Biochemist: The target is a bacterial nucleotidyltransferase substrate binding protein like protein.

Target sequence: MYDLSLLKEKLQQINDALSRIEKRSSAVKAPADFMKTDANQDKLDAIAMLLIAIGESFKKIDKETEGSFLKKYPEIDWKGVIGVRHVLAHDYFDIDVEEIYKICKQDIPVLRKVISRMLSEMK

Starting nanobody, numbered sequentially along the chain: QVQLVETGGGLVQPGGSLRLSCTASGYAFEFYSMNWVRQAPGKGLEWLSGISSSGENTYYVDSVKGRFTISRDNAKNTLYLQMNSLQPDDTAVYFCARGSWARPPTEDFAYWGQGTQVTVSS

Structure prediction before any mutation:
Amino acid sequence: MYDLSLLKEKLQQINDALSRIEKRSSAVKAPADFMKTDANQDKLDAIAMLLIAIGESFKKIDKETEGSFLKKYPEIDWKGVIGVRHVLAHDYFDIDVEEIYKICKQDIPVLRKVISRMLSEMK
Amino acid sequence: QVQLVETGGGLVQPGGSLRLSCTASGYAFEFYSMNWVRQAPGKGLEWLSGISSSGENTYYVDSVKGRFTISRDNAKNTLYLQMNSLQPDDTAVYFCARGSWARPPTEDFAYWGQGTQVTVSS
């Protein structure tokens, strides 16, 4: 049993984090662009941290809803989303820039649509 | 580096069965969806089946539903395709492909193997 008002608040926080990722990746046109300047490397670092925070937030939602909420949205592979920290690097110091770029351009827009639908269905 | 290696192909009579394997390395296999695709002689690529990162959700094109079963063993970094009731038009090169991080296996195969030949002939 879970508090729908608290769940909605957590989903709004995730939506805000997704918006921040979109803003930071909007000027990046290729994976290599992340490495061209210190400012772009700062964006890469911020995106990685936001992705980890999103994954941990969904992990908490899944635990608090005892697996009953996220399963309603099977178009998202939630194990992949929750486990994102394992996708972002091959090694402790080897950030997977190519994968982060694909996530920003291909996966984040889909996840935003699903979050919007979750929020609209909770009225 | 991402590497996918398919095995288990061969020659089989109509009505027969084969089990394909795909061994993955160079990435966190258990956090990605995976797919099987095939290319018949003179044809384009045809998506057949997909499986979520956990293995809990599976997807099939209508032409193989009931005959093919996709599965995975995340401890062994291995993807499987059990193919039953094989017919001559199943003759193709079969490839495994890494799917998306967050989405079900429906699009965009950046990484795929060299393929394994399946020939169904009497």
């Amino acid at each position: 049993m879970y508090d729908l008002s608290l769940l909605k608040e957590k989903l709004q926080q995730i939506n805000d984090a997704l918006s921040r990722i979109e803003k930071r990746s909007s000027a990046v046109k290729a994976p290599a662009d992340f490495m061209k300047t210190d400012a772009n490397q700062d964006k890469l670092d911020a995106i990685a941290m936001l992705l980890i925070a999103i994954g941990e937030s969904f992990k908490k939602i899944d635990k608090e809803t005892e697996g009953s909420f996220l399963k309603k949205y099977p178009e998202i592979d939630w194990k992949g989303v929750i486990g994102v920290r394992h996708v972002l690097a091959h090694d402790y110091f080897d950030i997977d820039v190519e994968e982060i770029y694909k996530i920003c351009k291909q996966d984040i827009p889909v996840l935003r649509k699903v979050i919007s639908r979750m929020l609209s269905e909770m009225k | 580096q991402v590497q996918l290696v398919e095995t288990g192909g061969g020659l089989v009579q109509p009505g027969g069965s084969l089990r394909l394997s795909c061994t993955a390395s160079g990435y966190a296999f258990e956090f990605y969806s995976m797919n099987w695709v095939r290319q018949a002689p003179g044809k384009g690529l045809e998506w057949l089946s997909g499986i979520s990162s956990s293995g809990e959700n599976t997807y099939y094109v209508d032409s193989v539903k009931g005959r093919f079963t996709i599965s995975r063993d995340n401890a062994k970094n291995t993807l499987y395709l059990q193919m039953n009731s094989l017919q001559p038009d199943d003759t193709a090169v079969y490839f495994c492909a890494r799917g998306s991080w967050a989405r079900p296996p429906t699009e965009d195969f950046a990484y795929w193997g060299q393929g394994t030949q399946v020939t169904v002939s009497s």

Structural biologist: Every structure here, and every gain, loss or tie, is a computational estimate rather than a measurement.

Biochemist: What does Y32L do in the binder's CDR1?

Structural biologist: It ties with the starting design, which remains the parent. Leucine keeps tyrosine's contact with target V87 but cannot hydrogen-bond to target E99. The pose shifts and binder W101 rearranges its contacts, which may offset the loss.

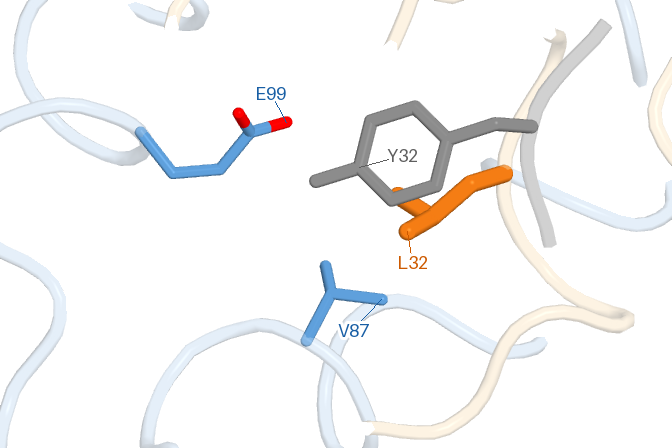
Y32L beside target V87 and E99, with the old side chain gray, the new one orange and target residues blue. Throughout, dashed lines are the polar contacts of just the one model drawn; the text goes by what most predictions agree on, which may be fewer bonds.

Biochemist: What about A28P and Y32H in CDR1, together with S54D in CDR2?

Structural biologist: That combination is superior by the score and becomes the parent. Position 28 goes from grazing target H86 to resting on V87. Binder H32 also meets that valine, without the bond to target E99, while position 54 still only brushes target K79. Elsewhere, binder Y59 and S100 gain hydrogen bonds, and W101 takes over from A102 in pairing with the backbone of target D77. No single substitution can take the credit.

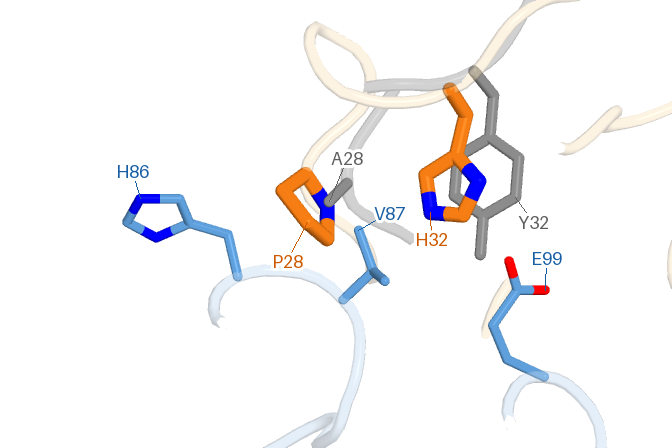
Y32H and A28P with target H86, V87 and E99.

Biochemist: And A102Y, in CDR3?

Structural biologist: By the score it is inferior, so alanine stays. Tyrosine keeps the contact with target V110 and reaches E75, but the backbone hydrogen bond to target D107 disappears. The larger ring may disturb how the loop sits.

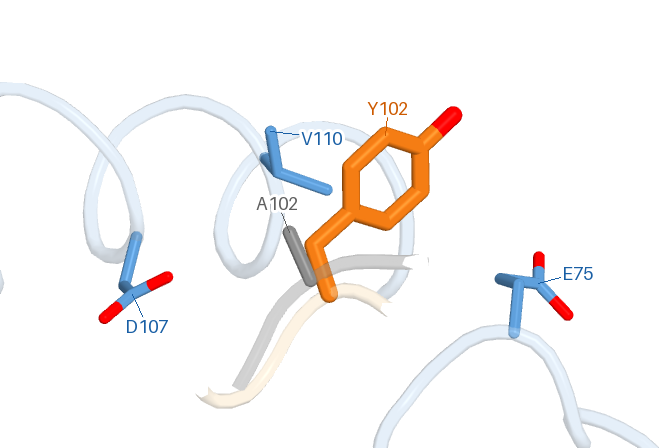
A102Y with target E75, D107 and V110.

Biochemist: How does Y59F fare in CDR2?

Structural biologist: It is superior to the parent and is carried forward. Removing the hydroxyl ends a hydrogen bond to the backbone of target P74, leaving a glancing contact. Binder S33 gains a backbone hydrogen bond to target D77, which may help, though the contacts do not clearly explain the gain.

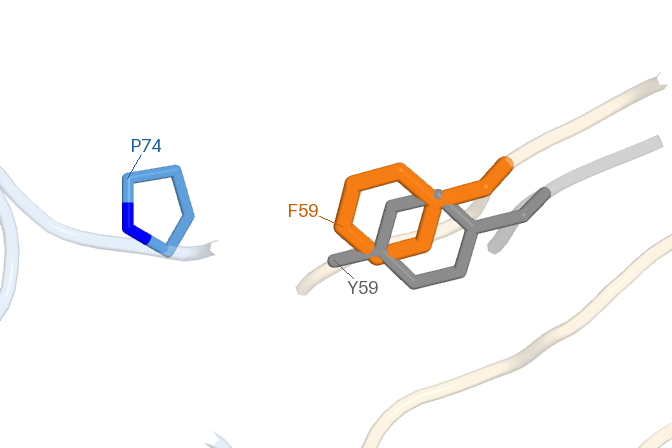
Y59F with target P74.

Biochemist: What happens with R103M in CDR3?

Structural biologist: The score rates it superior, making it the new parent. Both residues pair backbone to backbone with target E75, but methionine also lies against E75 and D77. Binder S33, D54 and F59 gain packing too. Despite the acidic neighbors, this spot seems to reward a close fit over a positive charge.

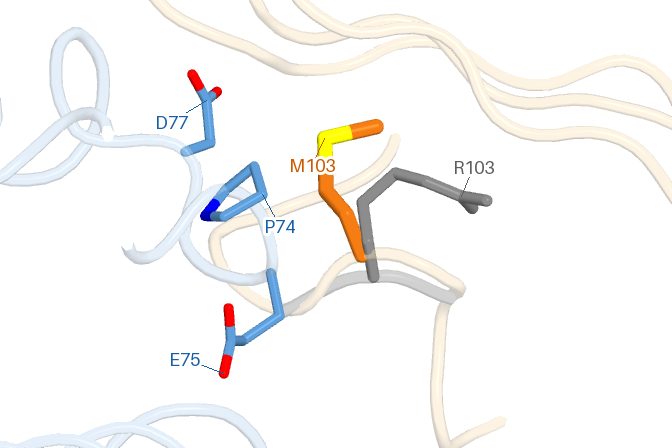
R103M with target P74, E75 and D77.

Biochemist: And P28L, in CDR1?

Structural biologist: The result is level, and proline stays. Leucine exchanges contact with target V87 for H86 and H90, so either patch appears to serve.

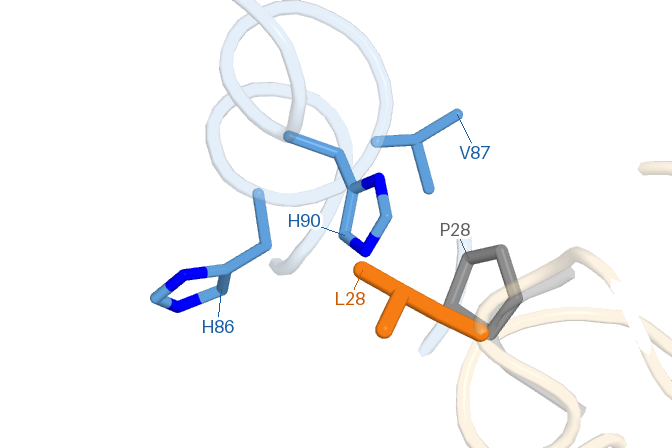
P28L with target H86, V87 and H90.

Biochemist: What of the round combining S33R, F59M and W101H, one in each CDR?

Structural biologist: It is far inferior by the score and is dropped. Binder W101 nestles among target G80, V81, V84, I103, D107, I108 and L111. Histidine keeps the backbone bonds and reaches target V87, but loses V81, V84, I108 and L111. Binder R33 scarcely meets target D77, and M59 lets go of target P74. A poorly filled hydrophobic pocket is a plausible cause, but the three effects cannot be separated.

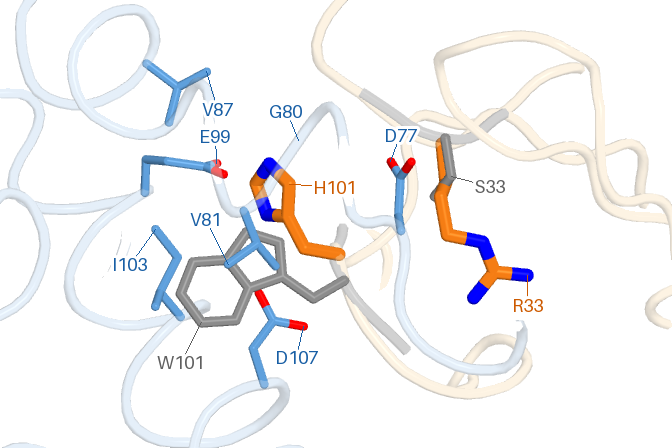
W101H and S33R with target D77, G80, V81, V87, E99, I103 and D107.

Biochemist: How about M103Q?

Structural biologist: It is comparable to the parent, which keeps methionine. Glutamine preserves the contacts with target E75 and D77 and adds a hydrogen bond to the P74 backbone. A flexible, uncharged chain of this length apparently suffices.

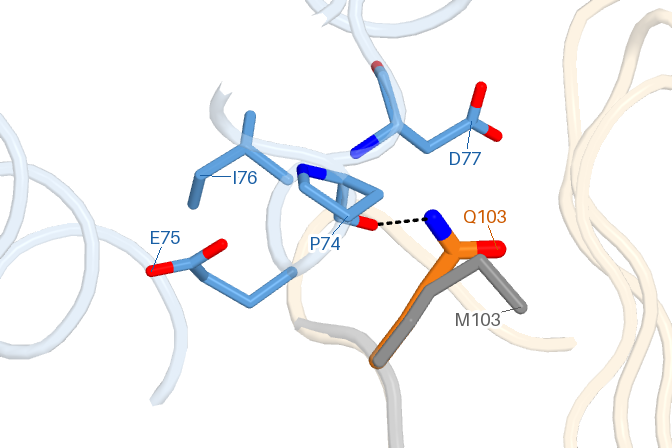
M103Q with target P74, E75, I76 and D77.

Biochemist: And D108P in CDR3?

Structural biologist: The score is essentially unchanged, so the parent stands. Aspartate only skims target Q106 and proline has no lasting contact, suggesting little is at stake.

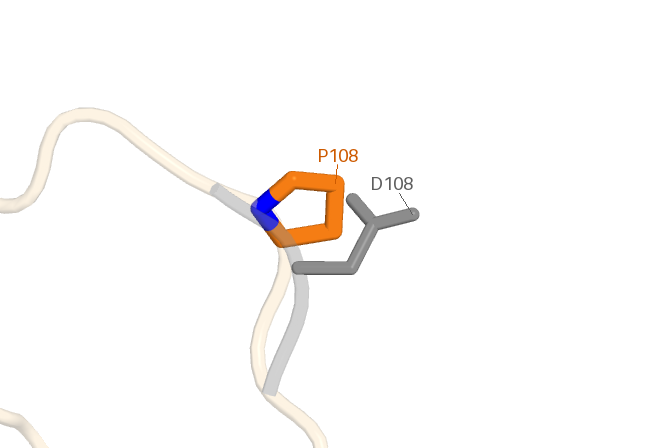
D108P, with no target residue near enough to draw.

Biochemist: What do W101Y, A102S and E107R do together in CDR3?

Structural biologist: They give an inferior design, which is not kept. Tyrosine retains the backbone bonds but misses target V84, I108 and L111. Binder S102 adds hydrogen bonds to target D107, while binder R107 largely withdraws from target Q106. The added bonds may not repay the lost packing, though no substitution is isolated here.

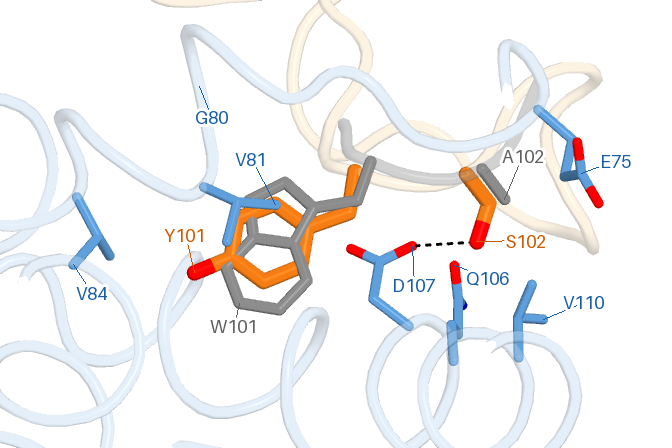
W101Y and A102S with target E75, G80, V81, V84, Q106, D107 and V110.

Biochemist: What about E30W in CDR1?

Structural biologist: It is inferior by the score, and glutamate stays. Glutamate lies along target K79 and forms a salt bridge with it. Tryptophan hardly reaches that lysine, and binder D54 loses its packing there too. Charge pairing seems more useful here than bulk.

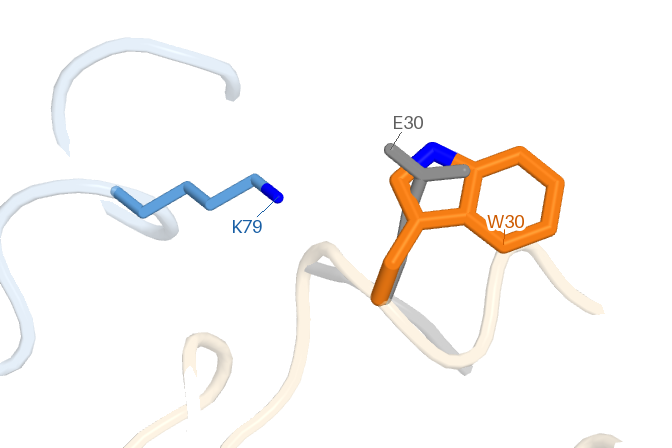
E30W with target K79.

Biochemist: And S100T in CDR3?

Structural biologist: This round is a tie, leaving serine in place. Both hydroxyls hydrogen-bond to target D107, and threonine's extra contact with target K102 brings no evident benefit.

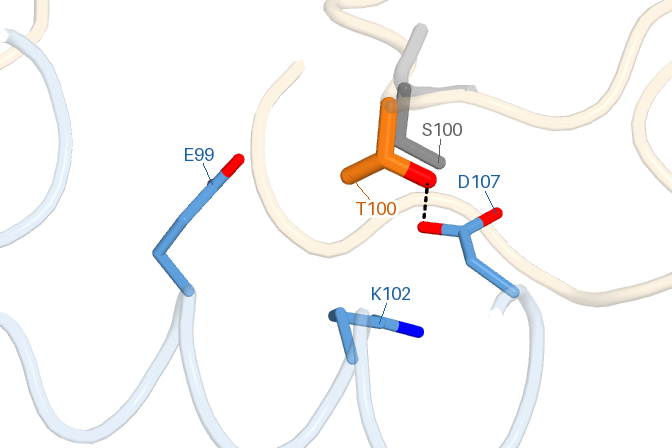
S100T with target E99, K102 and D107.

Biochemist: How does E107L compare?

Structural biologist: It comes out about even and is not adopted. Leucine gives up glutamate's contact with target Q106 and finds no steady partner, so that contact looks dispensable.

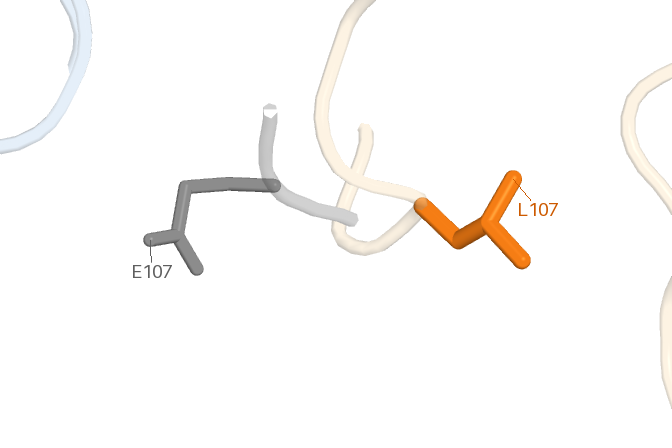
E107L, with the old binder laid onto the new pose and no target residue near enough to draw.

Biochemist: What does S53F do in CDR2?

Structural biologist: By the score it is far inferior, so serine stays. Serine hydrogen-bonds to target D77 through both backbone and side chain. Phenylalanine loses both bonds and leans on target K79. That lysine trades its salt bridge with binder E30 for bridges with D54 and E56, while binder F31 leaves target K79 and G83. The disruption seems to spread into CDR1.

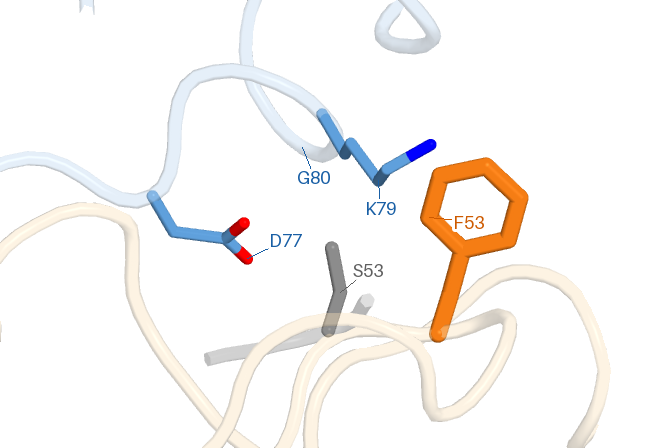
S53F with target D77, K79 and G80.

Biochemist: And S33H, S52D and S100N together, across the three CDRs?

Structural biologist: The set is inferior by a wide margin and is discarded. Binder H33 retains the contacts with target D77, but D52 now presses against that aspartate, bringing like charges together. Binder N100 swaps the hydrogen bond to target D107 for one to E99 and touches I103. Repulsion or the lost bond could contribute, but neither is tested alone.

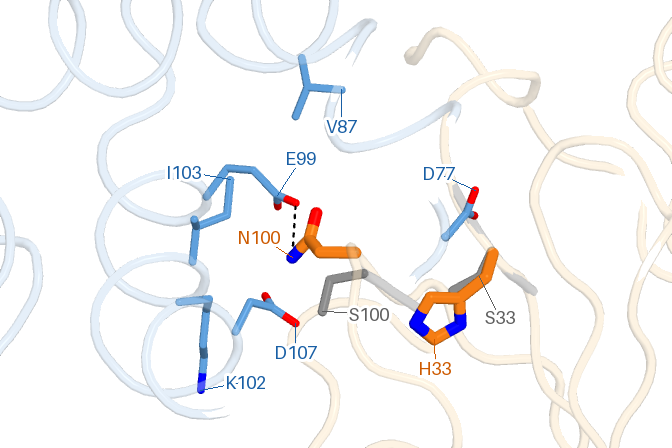
S100N and S33H with target D77, V87, E99, K102, I103 and D107.

Biochemist: What about W101N by itself?

Structural biologist: It is inferior to the parent, which keeps tryptophan. Asparagine holds the backbone bonds and adds a hydrogen bond to target D107, yet loses target V84, I103, I108 and L111. Binder S33 and M103 also shed packing. This single substitution supports the idea that the pocket needs a large nonpolar surface.

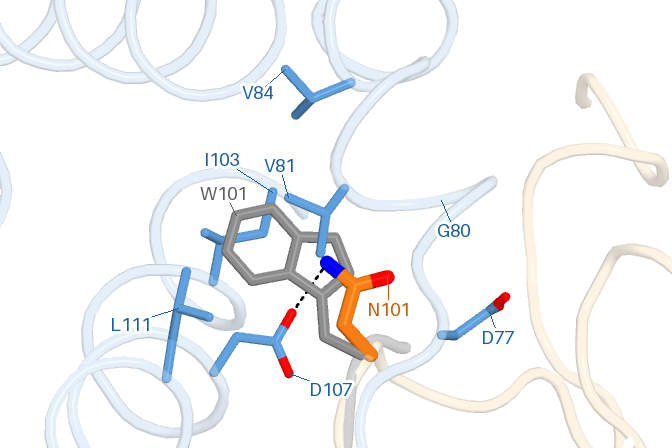
W101N with target D77, G80, V81, V84, I103, D107 and L111.

Biochemist: And D108E?

Structural biologist: There is no appreciable difference, and aspartate stays. The longer acid makes no stable contact in place of the faint one with target Q106, consistent with a peripheral position.

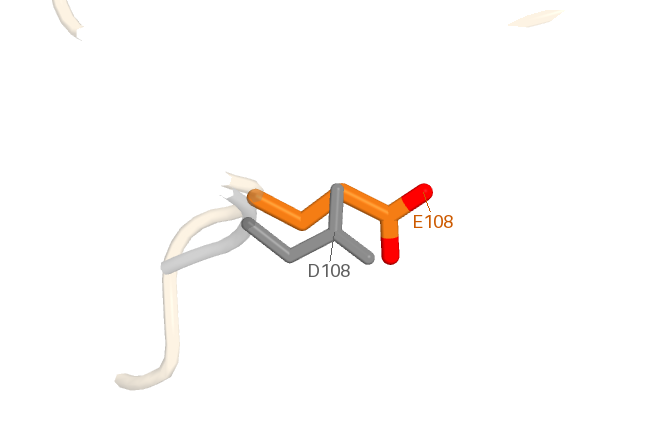
D108E, with no target residue near enough to draw.

Biochemist: How does S53K fare?

Structural biologist: The score marks it far inferior, and it is set aside. Lysine lies against target K79 and hydrogen-bonds to its backbone, but both bonds to target D77 vanish. As with phenylalanine, binder E30 loses its salt bridge and F31 loses packing, despite new bridges from D54 and E56. Two chemically different large residues do similar damage, suggesting that serine's small size, its hydroxyl or both matter.

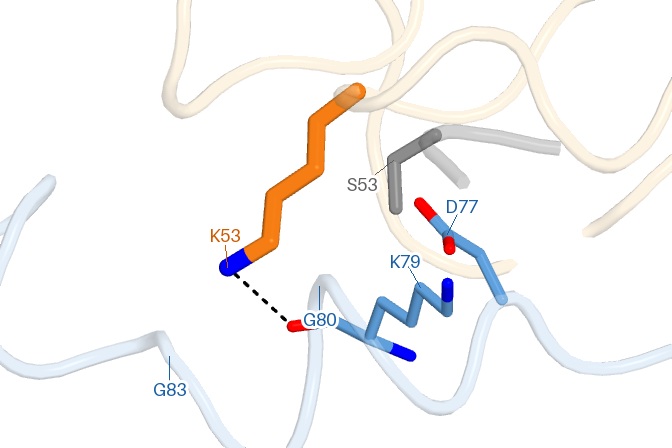
S53K with target D77, K79, G80 and G83.

Biochemist: Which design is best overall?

Structural biologist: The one carrying A28P, Y32H, S54D, Y59F and R103M. It is far superior to the start by the score, and its interface is predicted with confidence.

Final sequence: QVQLVETGGGLVQPGGSLRLSCTASGYPFEFHSMNWVRQAPGKGLEWLSGISSDGENTFYVDSVKGRFTISRDNAKNTLYLQMNSLQPDDTAVYFCARGSWAMPPTEDFAYWGQGTQVTVSS

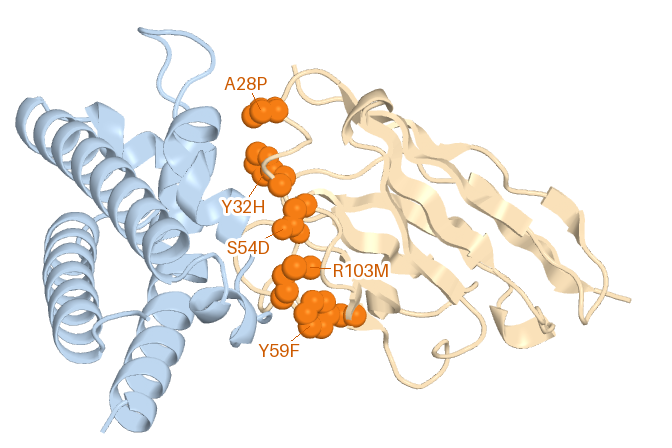
The final complex, with the target pale blue, the binder pale orange and side chains that differ from the start as orange spheres.

Biochemist: So what does this target want from a binder?

Structural biologist: The predictions favor tryptophan at binder position 101, filling the pocket lined by target V81, V84, I103, I108 and L111. They favor serine at 53 to hydrogen-bond with target D77, and an acid at 30 to pair with target K79, with binder F31 packed alongside. Phenylalanine suits 59, beside target P74. Uncharged methionine or glutamine suits 103, and serine or threonine at 100 supplies a hydroxyl for target D107.

Binder positions 28, 32, 107 and 108 tolerate some variation. The predictions argue against shrinking 101 or putting bulky residues at 30, 53 or 102, and less certainly against an acid at 52, next to target D77.